Target, a helix-turn-helix transcriptional regulator from Abiotrophia (possibly one domain of it): MKEVIAHLIKTKRQAQGMTQRALAQGICTQAVISKIEKGTVMPSVELFAKLSSRLALSQEEINQLFHVRNLAQQTIFNQEMRRILEQRDYKALEVVLKRLDPTQLAGDDVYYYQWLQAVNDYSLSQDVESYRSRLEKLLDQVAGLPALYCQVLASMGLLNMDLEAYQVARSYYETILVRLDSLEDCRFKMRVYYRLAEICLAMNDQEAAYHYYSEALEVAKAAESFYLLGLTYLGLTKLLENQAMIEEARTACQKALQVFELEGAESGANQARWVLNRLKNQN

Starting binder, a 91-residue minibinder: SRREAERKVREFLRFILSVLEAMESESLEERRDNFQWLLRQFEDFFRENSLNRELLESLHEQVRRARKQVNDDVNRRIFQRIMDRIERFLS

Predicted complex (target, then binder):
């Protein structure tokens, strides 16, 4: 969100030939404008309203900005549905979809429903070719819906990861990456970076894998989130071990274990303990 | 030595079973992620240890028995992928 506002303000100010000082005059300091345009500060509603007026933002531009924020809470793809999909709780998915009346869906929700139905049908049939075909058709239809477009790309990426088609999976996630800064869902951002790192690790692209694990850590720190953090440290452990950096690998693995123990994630904790014991016997 | 290799296989099997047991209470996404890591641990184990065919067949049989006791289709598929990896090393 901060990035979307930053881009909008900077673009509109520059298009009018206006300096940051001129934009700030009588509203705030130039330093505040600079921070807003760098995406480091979120303006208050009151501050944004004054800036919007001076920049002559149209009501549709303002509505587009708030629509992006509100879309995540007003569509059938809400916070609850995101959690269902993150956990791949296909029984809960099926229950929610059966309660929807597709004839009552309007706007973007028609396409969200089609995507979610494709995911659900695949969980039941395991029909790879039908699923691929439905997702490909959706990509053509939803290119103008950035959030859904990225979700459909992620579904294609995950499908190809499950098929061990890592080059194809990487291509889908890299297409998301170009658009990642415009998305507000930080857990989705962490998942995209984590999946890219995992794909690169499987492909033996160690430099890219390290980069993407590092990006996942940065998003997790900024969001103060433990989501995928333990697995990310486990991935860094593997990369450091591959480079014979055994002490650094032990340190990363200890961090993975600490995160898994804090979360009560016993599978991850057991794996971190196994790796740590193995590294303990190496110098 | 053969005795050391047998001990390492038993420890690895115990580790595998502990992870798979813990997965039964996890979401399917958590299971998928932990499964991918478990496969990497499996590959590391075989690369670092020179296991003879008899030990690989013993490991395969023990994983097969554990798979038959699983009530969950997702976990059953995870066990099958592990068995397929062992079979790849046997071939």
């Amino acid at each position: 969100m901060k990035e979307v506002i930053a881009h909008l303000i900077k673009t509109k100010r520059q298009a009018q030939g206006m300096t940051q000082r001129a934009l700030a005059q009588g509203i705030c300091t130039q330093a505040v404008i600079s921070k807003i345009e760098k995406g480091t500060v979120m303006p208050s509603v009151e501050l944004f309203a004054k800036l919007s007026s001076r920049l002559a933002l149209s009501q549709e531009e303002i509505n587009q900005l708030f629509h992006v924020r509100n879309l995540a809470q007003q569509t059938i793809f809400n916070q609850e549905m995101r959690r269902i999909l993150e956990q791949r709780d296909y029984k809960a998915l099926e229950v929610v979809l059966k309660r929807l009346d597709p004839t009552q869906l309007a706007g973007d929700d028609v396409y969200y429903y089609q995507w979610l139905q494709a995911v659900n049908d695949y969980s039941l049939s395991q029909d790879v070719e039908s699923y691929r075909s439905r997702l490909e058709k959706l990509l053509d239809q939803v290119a103008g819906l950035p959030a859904l477009y990225c979700q459909v790309l992620a579904s294609m990426g995950l499908l190809n990861m499950d098929l061990e088609a890592y080059q194809v999976a990487r291509s889908y996630y890299e297409t998301i990456l170009v658009r990642l800064d415009s998305l507000e869902d930080c857990r989705f951002k962490m998942r995209v970076y984590y999946r890219l790192a995992e794909i690169c690790l499987a492909m033996n692209d160690q430099e890219a894998a390290y980069h993407y694990y590092s990006e996942a850590l940065e998003v997790a720190k900024a969001a103060e989130s433990f989501y995928l953090l333990g697995l990310t440290y486990l991935g860094l452990t593997k990369l450091l071990e591959n480079q014979a950096m055994i002490e650094e690998a032990r340190t990363a693995c200890q961090k993975a274990l600490q995160v898994f123990e804090l979360e009560g994630a016993e599978s991850g904790a057991n794996q971190a303990r196994w790796v740590l014991n193995r590294l303990k016997n190496q110098n | 030595s053969r005795r050391e290799a047998e001990r390492k296989v038993r420890e690895f099997l115990r580790f595998i079973l502990s992870v798979l047991e813990a997965m039964e209470s996890e979401s399917l996404e958590e299971r998928r992620d932990n499964f991918q890591w478990l496969l990497r641990q499996f590959e590391d184990f075989f690369r670092e240890n020179s296991l003879n065919r008899e030990l690989l067949e013993s490991l395969h049989e023990q994983v097969r028995r554990a798979r038959k006791q699983v009530n969950d289709d997702v976990n059953r598929r995870i066990f099958q992928r592990i068995m397929d990896r062992i079979e790849r090393f046997l071939s």

The site is mostly helical. The binder's first helix lies against the target's Ser267, Gln271 and Trp274, while its second runs from the target's Gln87 past Arg195 and Glu198 to Lys238. All structures and outcomes here are computed, not measured. Each candidate is compared with the baseline, the best design so far.

## Candidate 1

Binder Gln69, in a loop, has no lasting target contact. Does changing glutamine 69 to glutamate weaken binding?

Prediction: Yes, binding is weaker. Glu69 makes no contact either. Elsewhere, hydrogen bonds shift, and the binder's first helix loses its backbone bonds to target Ser267, so the effect may be indirect.

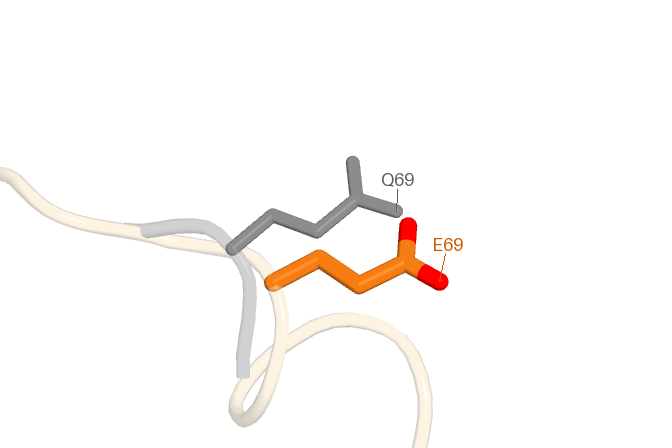
Glutamine 69 to glutamate, with the old side chain gray and the new orange; target residues, blue in these close-ups, are too distant to appear. Dashes in these pictures mark polar contacts in a single prediction; the description keeps to bonds found in a majority of the models.

## Candidate 2

Binder Ser27, in the loop between the first two helices, rests against target Gln87. Does serine 27 to threonine strengthen the binder's hold?

Prediction: No, the hold gets much weaker. No reliable bound arrangement emerges. The extra methyl group may crowd a tight turn.

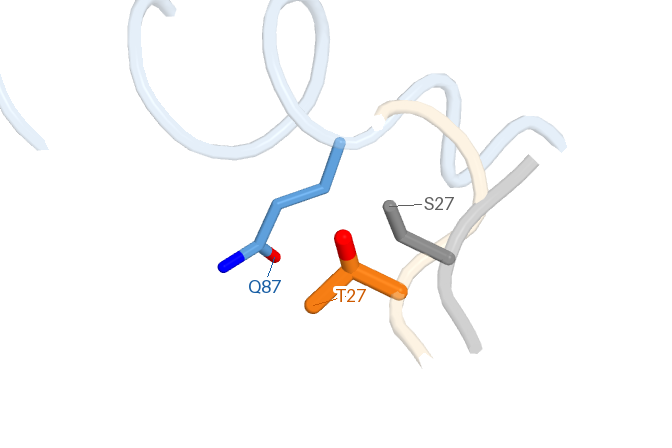
Serine 27 to threonine, beside target Gln87.

## Candidate 3

Binder Leu38, in the second helix, has a backbone-mediated hydrogen bond with target Gln271. Where does leucine 38 to tryptophan stand against the baseline?

Prediction: Far behind. The binder's placement becomes uncertain, perhaps because the bulky indole cannot fit here.

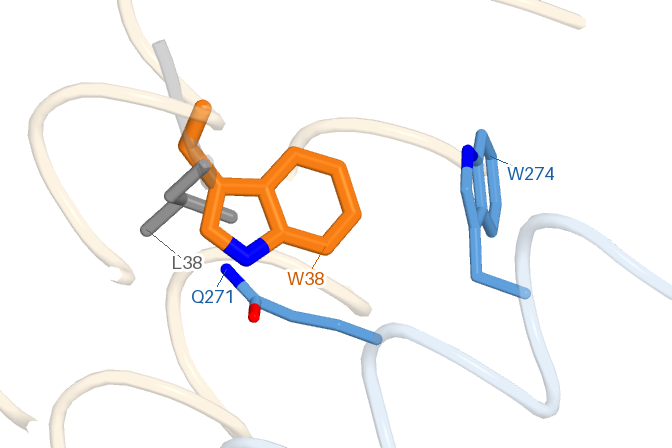
Leucine 38 to tryptophan, near target Gln271 and Trp274.

## Candidate 4

Binder Arg81, in the fourth helix, forms a salt bridge with target Glu164. With arginine 81 to glycine, is the binder less sticky?

Prediction: Yes, less sticky. The bridge disappears, and binder Glu29 stops packing against target Gln87. Glycine's flexibility may also loosen the helix.

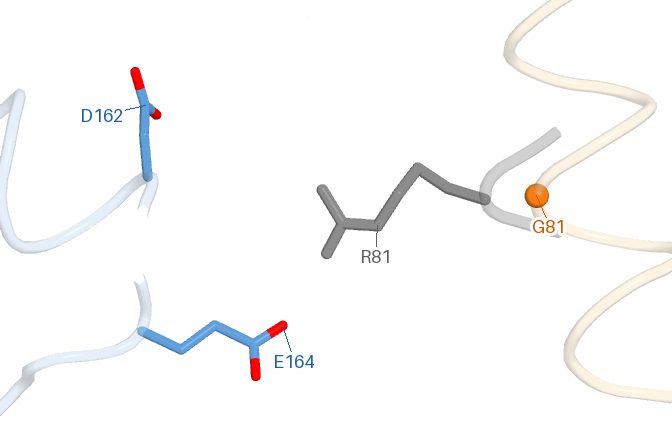
Arginine 81 to glycine, near target Asp162 and Glu164.

## Candidate 5

Binder Phe15, in the first helix, lies against the target's Asn270, Gln271 and Trp274. Does phenylalanine 15 to leucine make a weaker binder?

Prediction: Yes, far weaker. No dependable complex results. Leucine is hydrophobic too, but probably cannot replace the ring's flat surface.

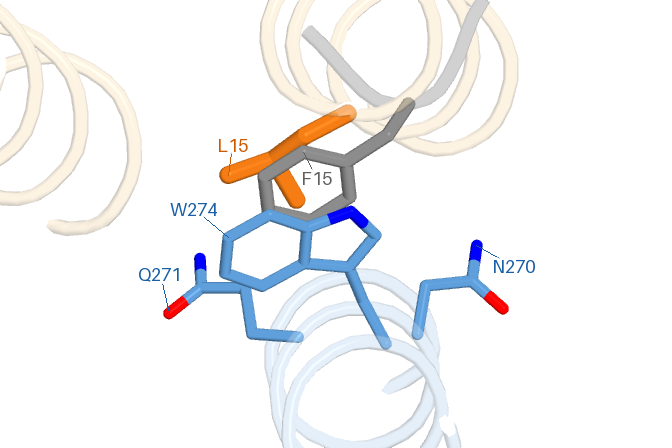
Phenylalanine 15 to leucine, with target Asn270, Gln271 and Trp274.

## Candidate 6

Binder Glu26, in the first loop, hydrogen-bonds to target Ser267, including its backbone. Does glutamate 26 to serine tighten binding?

Prediction: No, binding gets much weaker. The binder has no settled position. Serine is probably too short to supply the same bonds.

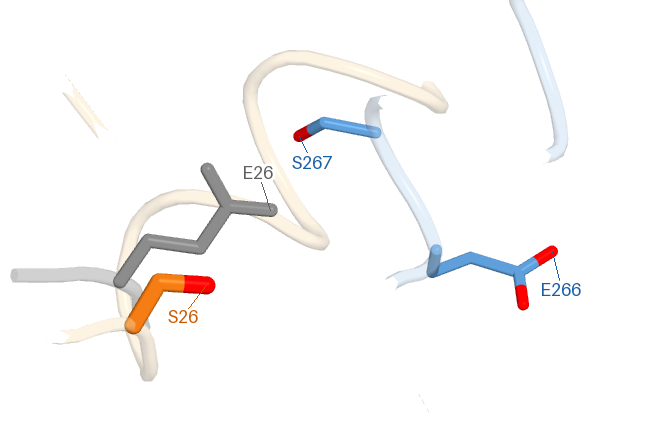
Glutamate 26 to serine, laid onto the earlier pose, near target Glu266 and Ser267.

## Candidate 7

Binder Arg40, in the second helix, forms a salt bridge with target Glu198 and touches Leu201. How does arginine 40 to lysine compare with the baseline?

Prediction: It falls far behind, with no trustworthy docking. Positive charge alone appears insufficient, and arginine's broad, flat tip may matter.

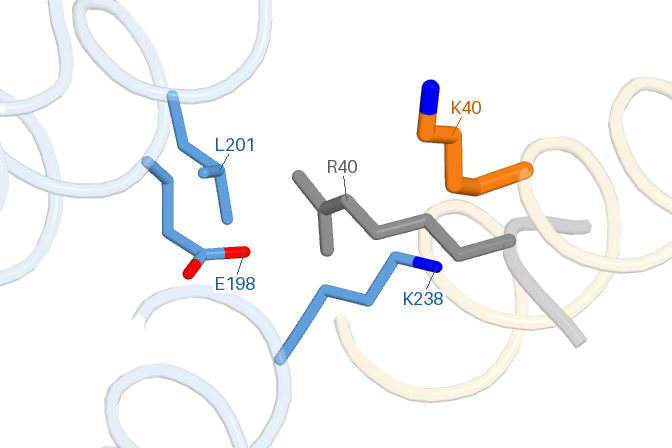
Arginine 40 to lysine, with target Glu198, Leu201 and Lys238.

## Candidate 8

Binder Phe15 contacts the target's Asn270, Gln271 and Trp274. Does phenylalanine 15 to tyrosine reduce stickiness?

Prediction: Yes, greatly. The bound arrangement is again uncertain. Alongside the leucine result, this suggests a close fit that needs the ring but cannot accommodate a hydroxyl.

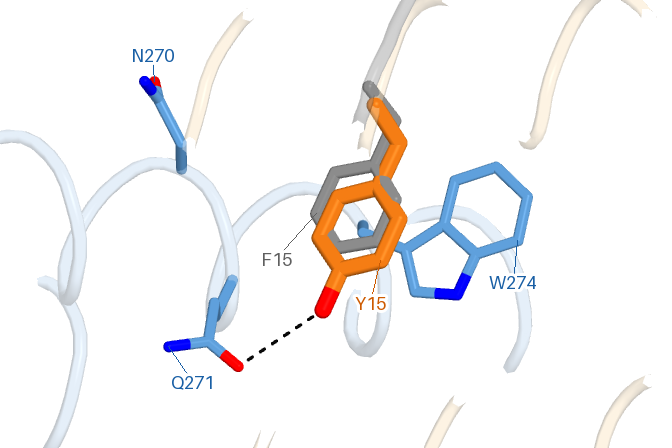
Phenylalanine 15 to tyrosine, with target Asn270, Gln271 and Trp274.

## Candidate 9

Binder Arg65, in the third helix, has no persistent target contact. Does arginine 65 to glutamate weaken binding?

Prediction: No, binding is stronger. Glu65 also stays clear of the target, and binder Arg85 loses its salt bridge to target Glu164. The contacts do not explain the gain. Glu65 joins the baseline.

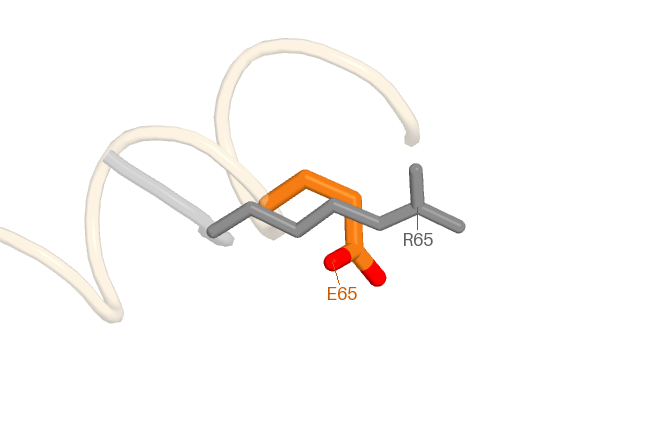
Arginine 65 to glutamate, with the old binder laid onto the new pose and no target residue close enough to show.

## Candidate 10

Binder Arg40 pairs with target Glu198 and rests on Leu201. Does arginine 40 to tyrosine strengthen the hold?

Prediction: Yes, it does. Tyr40 gives up the salt bridge and packs against the target's Leu201 and Lys238. Elsewhere, a like-charge approach and another salt bridge disappear. Given lysine's result, a broad packing surface seems more useful here than positive charge. Tyr40 is carried forward.

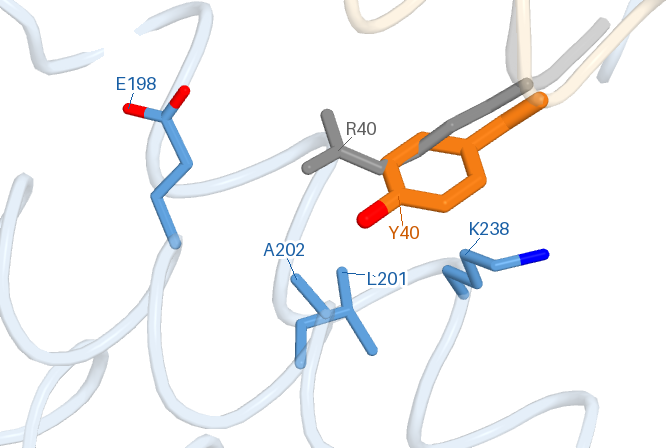
Arginine 40 to tyrosine, among target Glu198, Leu201, Ala202 and Lys238.

## Candidate 11

Binder Phe79, in the fourth helix, makes no regular contact with the target. Where does phenylalanine 79 to lysine stand against the baseline?

Prediction: Far ahead. Lys79 makes no contact itself, but binder Val19 gains packing with target Ser267, and binder Leu38 and Gln41 gain packing and a hydrogen bond, respectively, with target Gln271. The helices may settle differently. Binder Arg81 loses its bridge to target Glu164, so that pair looks dispensable here. Lys79 is kept.

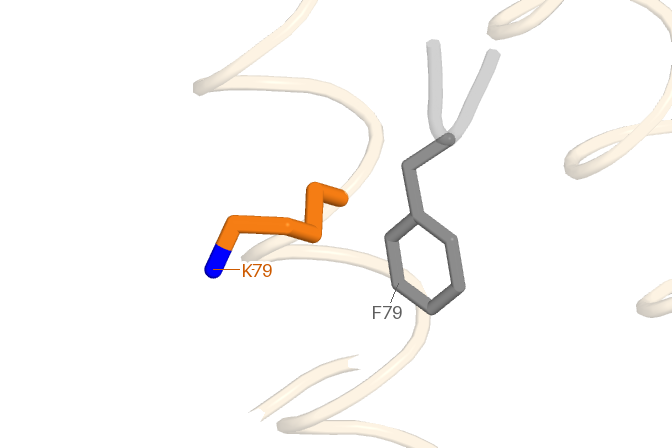
Phenylalanine 79 to lysine, with the old binder laid onto the new pose and no target residue near enough to draw.

## Candidate 12

Binder Asp33, in the second helix, pairs with the target's Arg195, touches Leu231 and sits near the like-charged Glu198. With aspartate 33 to asparagine, is the binder less sticky?

Prediction: No, about equally sticky. Asn33 retains only the Leu231 contact, and binder Glu29 loses its bridge to target Arg88. Lost attraction and relieved repulsion may cancel. The baseline stays.

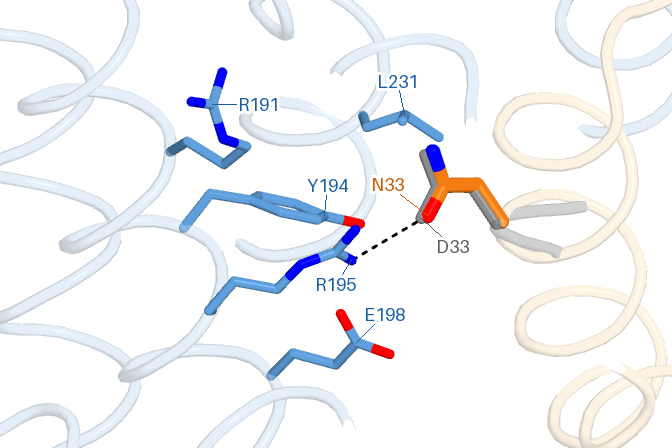
Aspartate 33 to asparagine, near target Arg195, Glu198 and Leu231.

## Candidate 13

Binder Arg67, in the third helix, hydrogen-bonds to the backbone of target Met161 and pairs with Glu164. Does arginine 67 to tyrosine make a weaker binder?

Prediction: No, binding is essentially unchanged. Tyr67 only grazes Met161, and binder Leu38 loses its hydrogen bond with target Gln271. The arginine's contacts apparently add little, and the baseline stands.

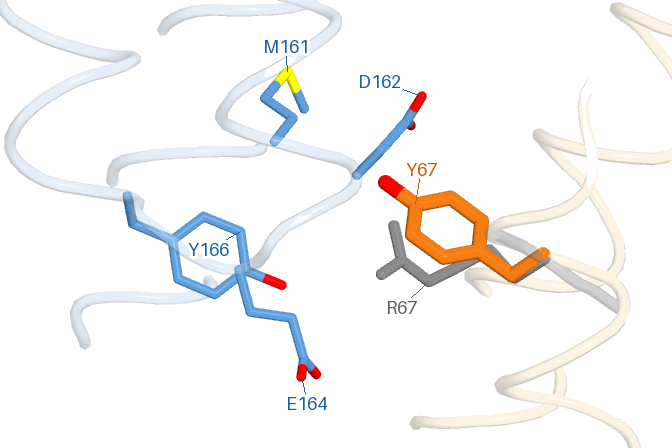
Arginine 67 to tyrosine, near target Met161 and Glu164.

## Candidate 14

Binder Asp73, in the fourth helix, forms a salt bridge with target Lys91. Does aspartate 73 to glutamate strengthen binding?

Prediction: No, binding stays roughly where it was. Glu73 loses the bridge, while binder Leu28 gains a backbone hydrogen bond with target Gln87. The bridge may be minor, or its loss offset. Asp73 remains.

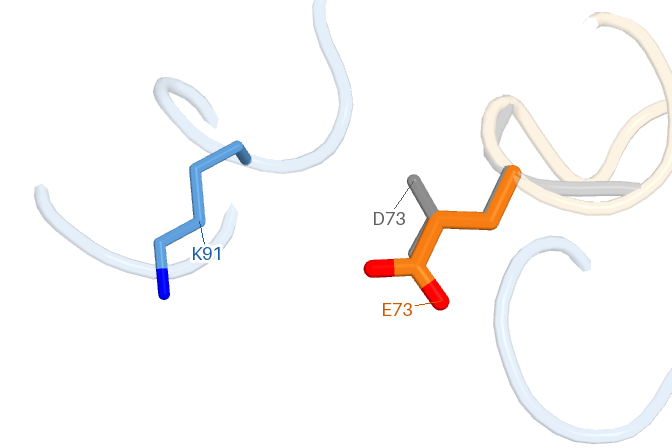
Aspartate 73 to glutamate, beside target Lys91.

## Candidate 15

Binder Leu28, at the start of the second helix, nestles against the target's Arg88 and Tyr90. How does leucine 28 to isoleucine compare with the baseline?

Prediction: About level. Ile28 keeps Arg88, loses Tyr90 and adds a backbone hydrogen bond with target Gln87, apparently an even trade. Leu28 stays.

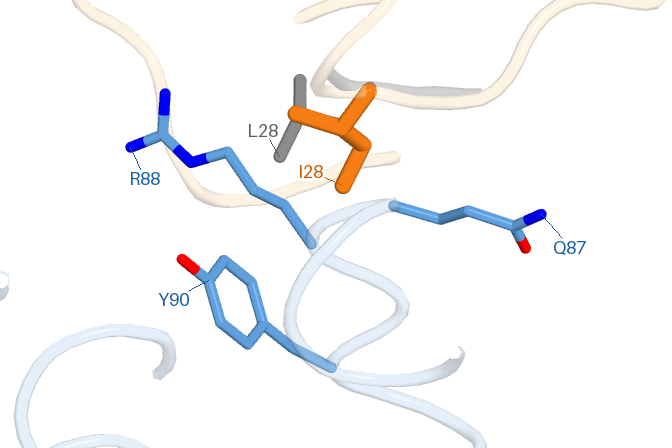
Leucine 28 to isoleucine, with target Gln87, Arg88 and Tyr90.

## Candidate 16

Binder Tyr40 lies against the target's Leu201 and Lys238. Does tyrosine 40 to arginine make the binder less sticky?

Prediction: Yes, much less. Arg40 restores the bridge to target Glu198 and keeps Leu201, but loses the Lys238 packing. Elsewhere, binder Arg67 gains a salt bridge, while Arg32 loses one and Glu29 loses its backbone bond to target Gln87. The ring again seems more valuable than the charge, and Tyr40 stays.

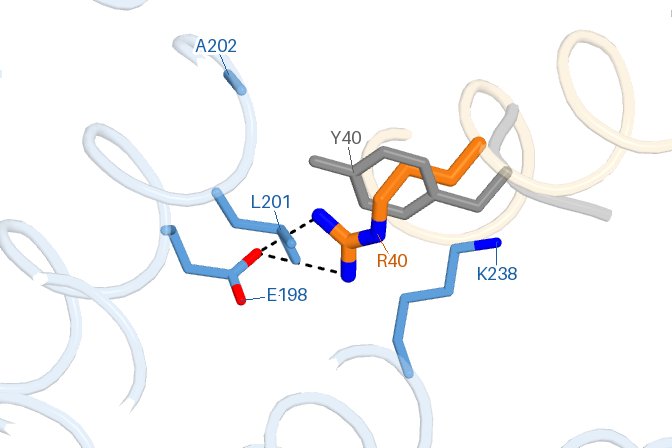
Tyrosine 40 to arginine, among target Glu198, Leu201, Ala202 and Lys238.

## The resulting design

The best design is candidate 11, which carries Glu65, Tyr40 and Lys79. It is predicted to bind far better than the starting binder, with a confidently modelled interface.

Final sequence: SRREAERKVREFLRFILSVLEAMESESLEERRDNFQWLLYQFEDFFRENSLNRELLESLHEQVREARKQVNDDVNRRIKQRIMDRIERFLS

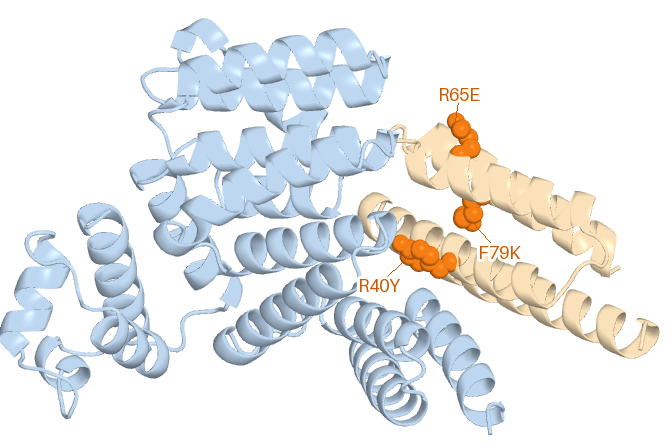
The final complex, with the target pale blue, the binder pale orange and side chains that differ from the start as orange spheres.

## What this target wants

The predictions favor an interface carried by the binder's first two helices and their connecting loop. They call for phenylalanine at 15 against target Gln271 and Trp274, a long hydrogen-bond acceptor at 26 for target Ser267, a small serine at 27, leucine-sized bulk at 38, and tyrosine at 40 against target Leu201 and Lys238. Binder Phe12, Glu29, Arg32 and Trp37 also contact the target, but are untested.

Away from the contact surface, the predictions favor glutamate at 65 and lysine at 79. The salt bridges from binder positions 33, 67 and 73 each appear expendable, and 28 accepts leucine or isoleucine. They argue against leucine or tyrosine at 15, serine at 26, threonine at 27, tryptophan at 38, lysine or arginine at 40, glutamate at 69 and glycine at 81.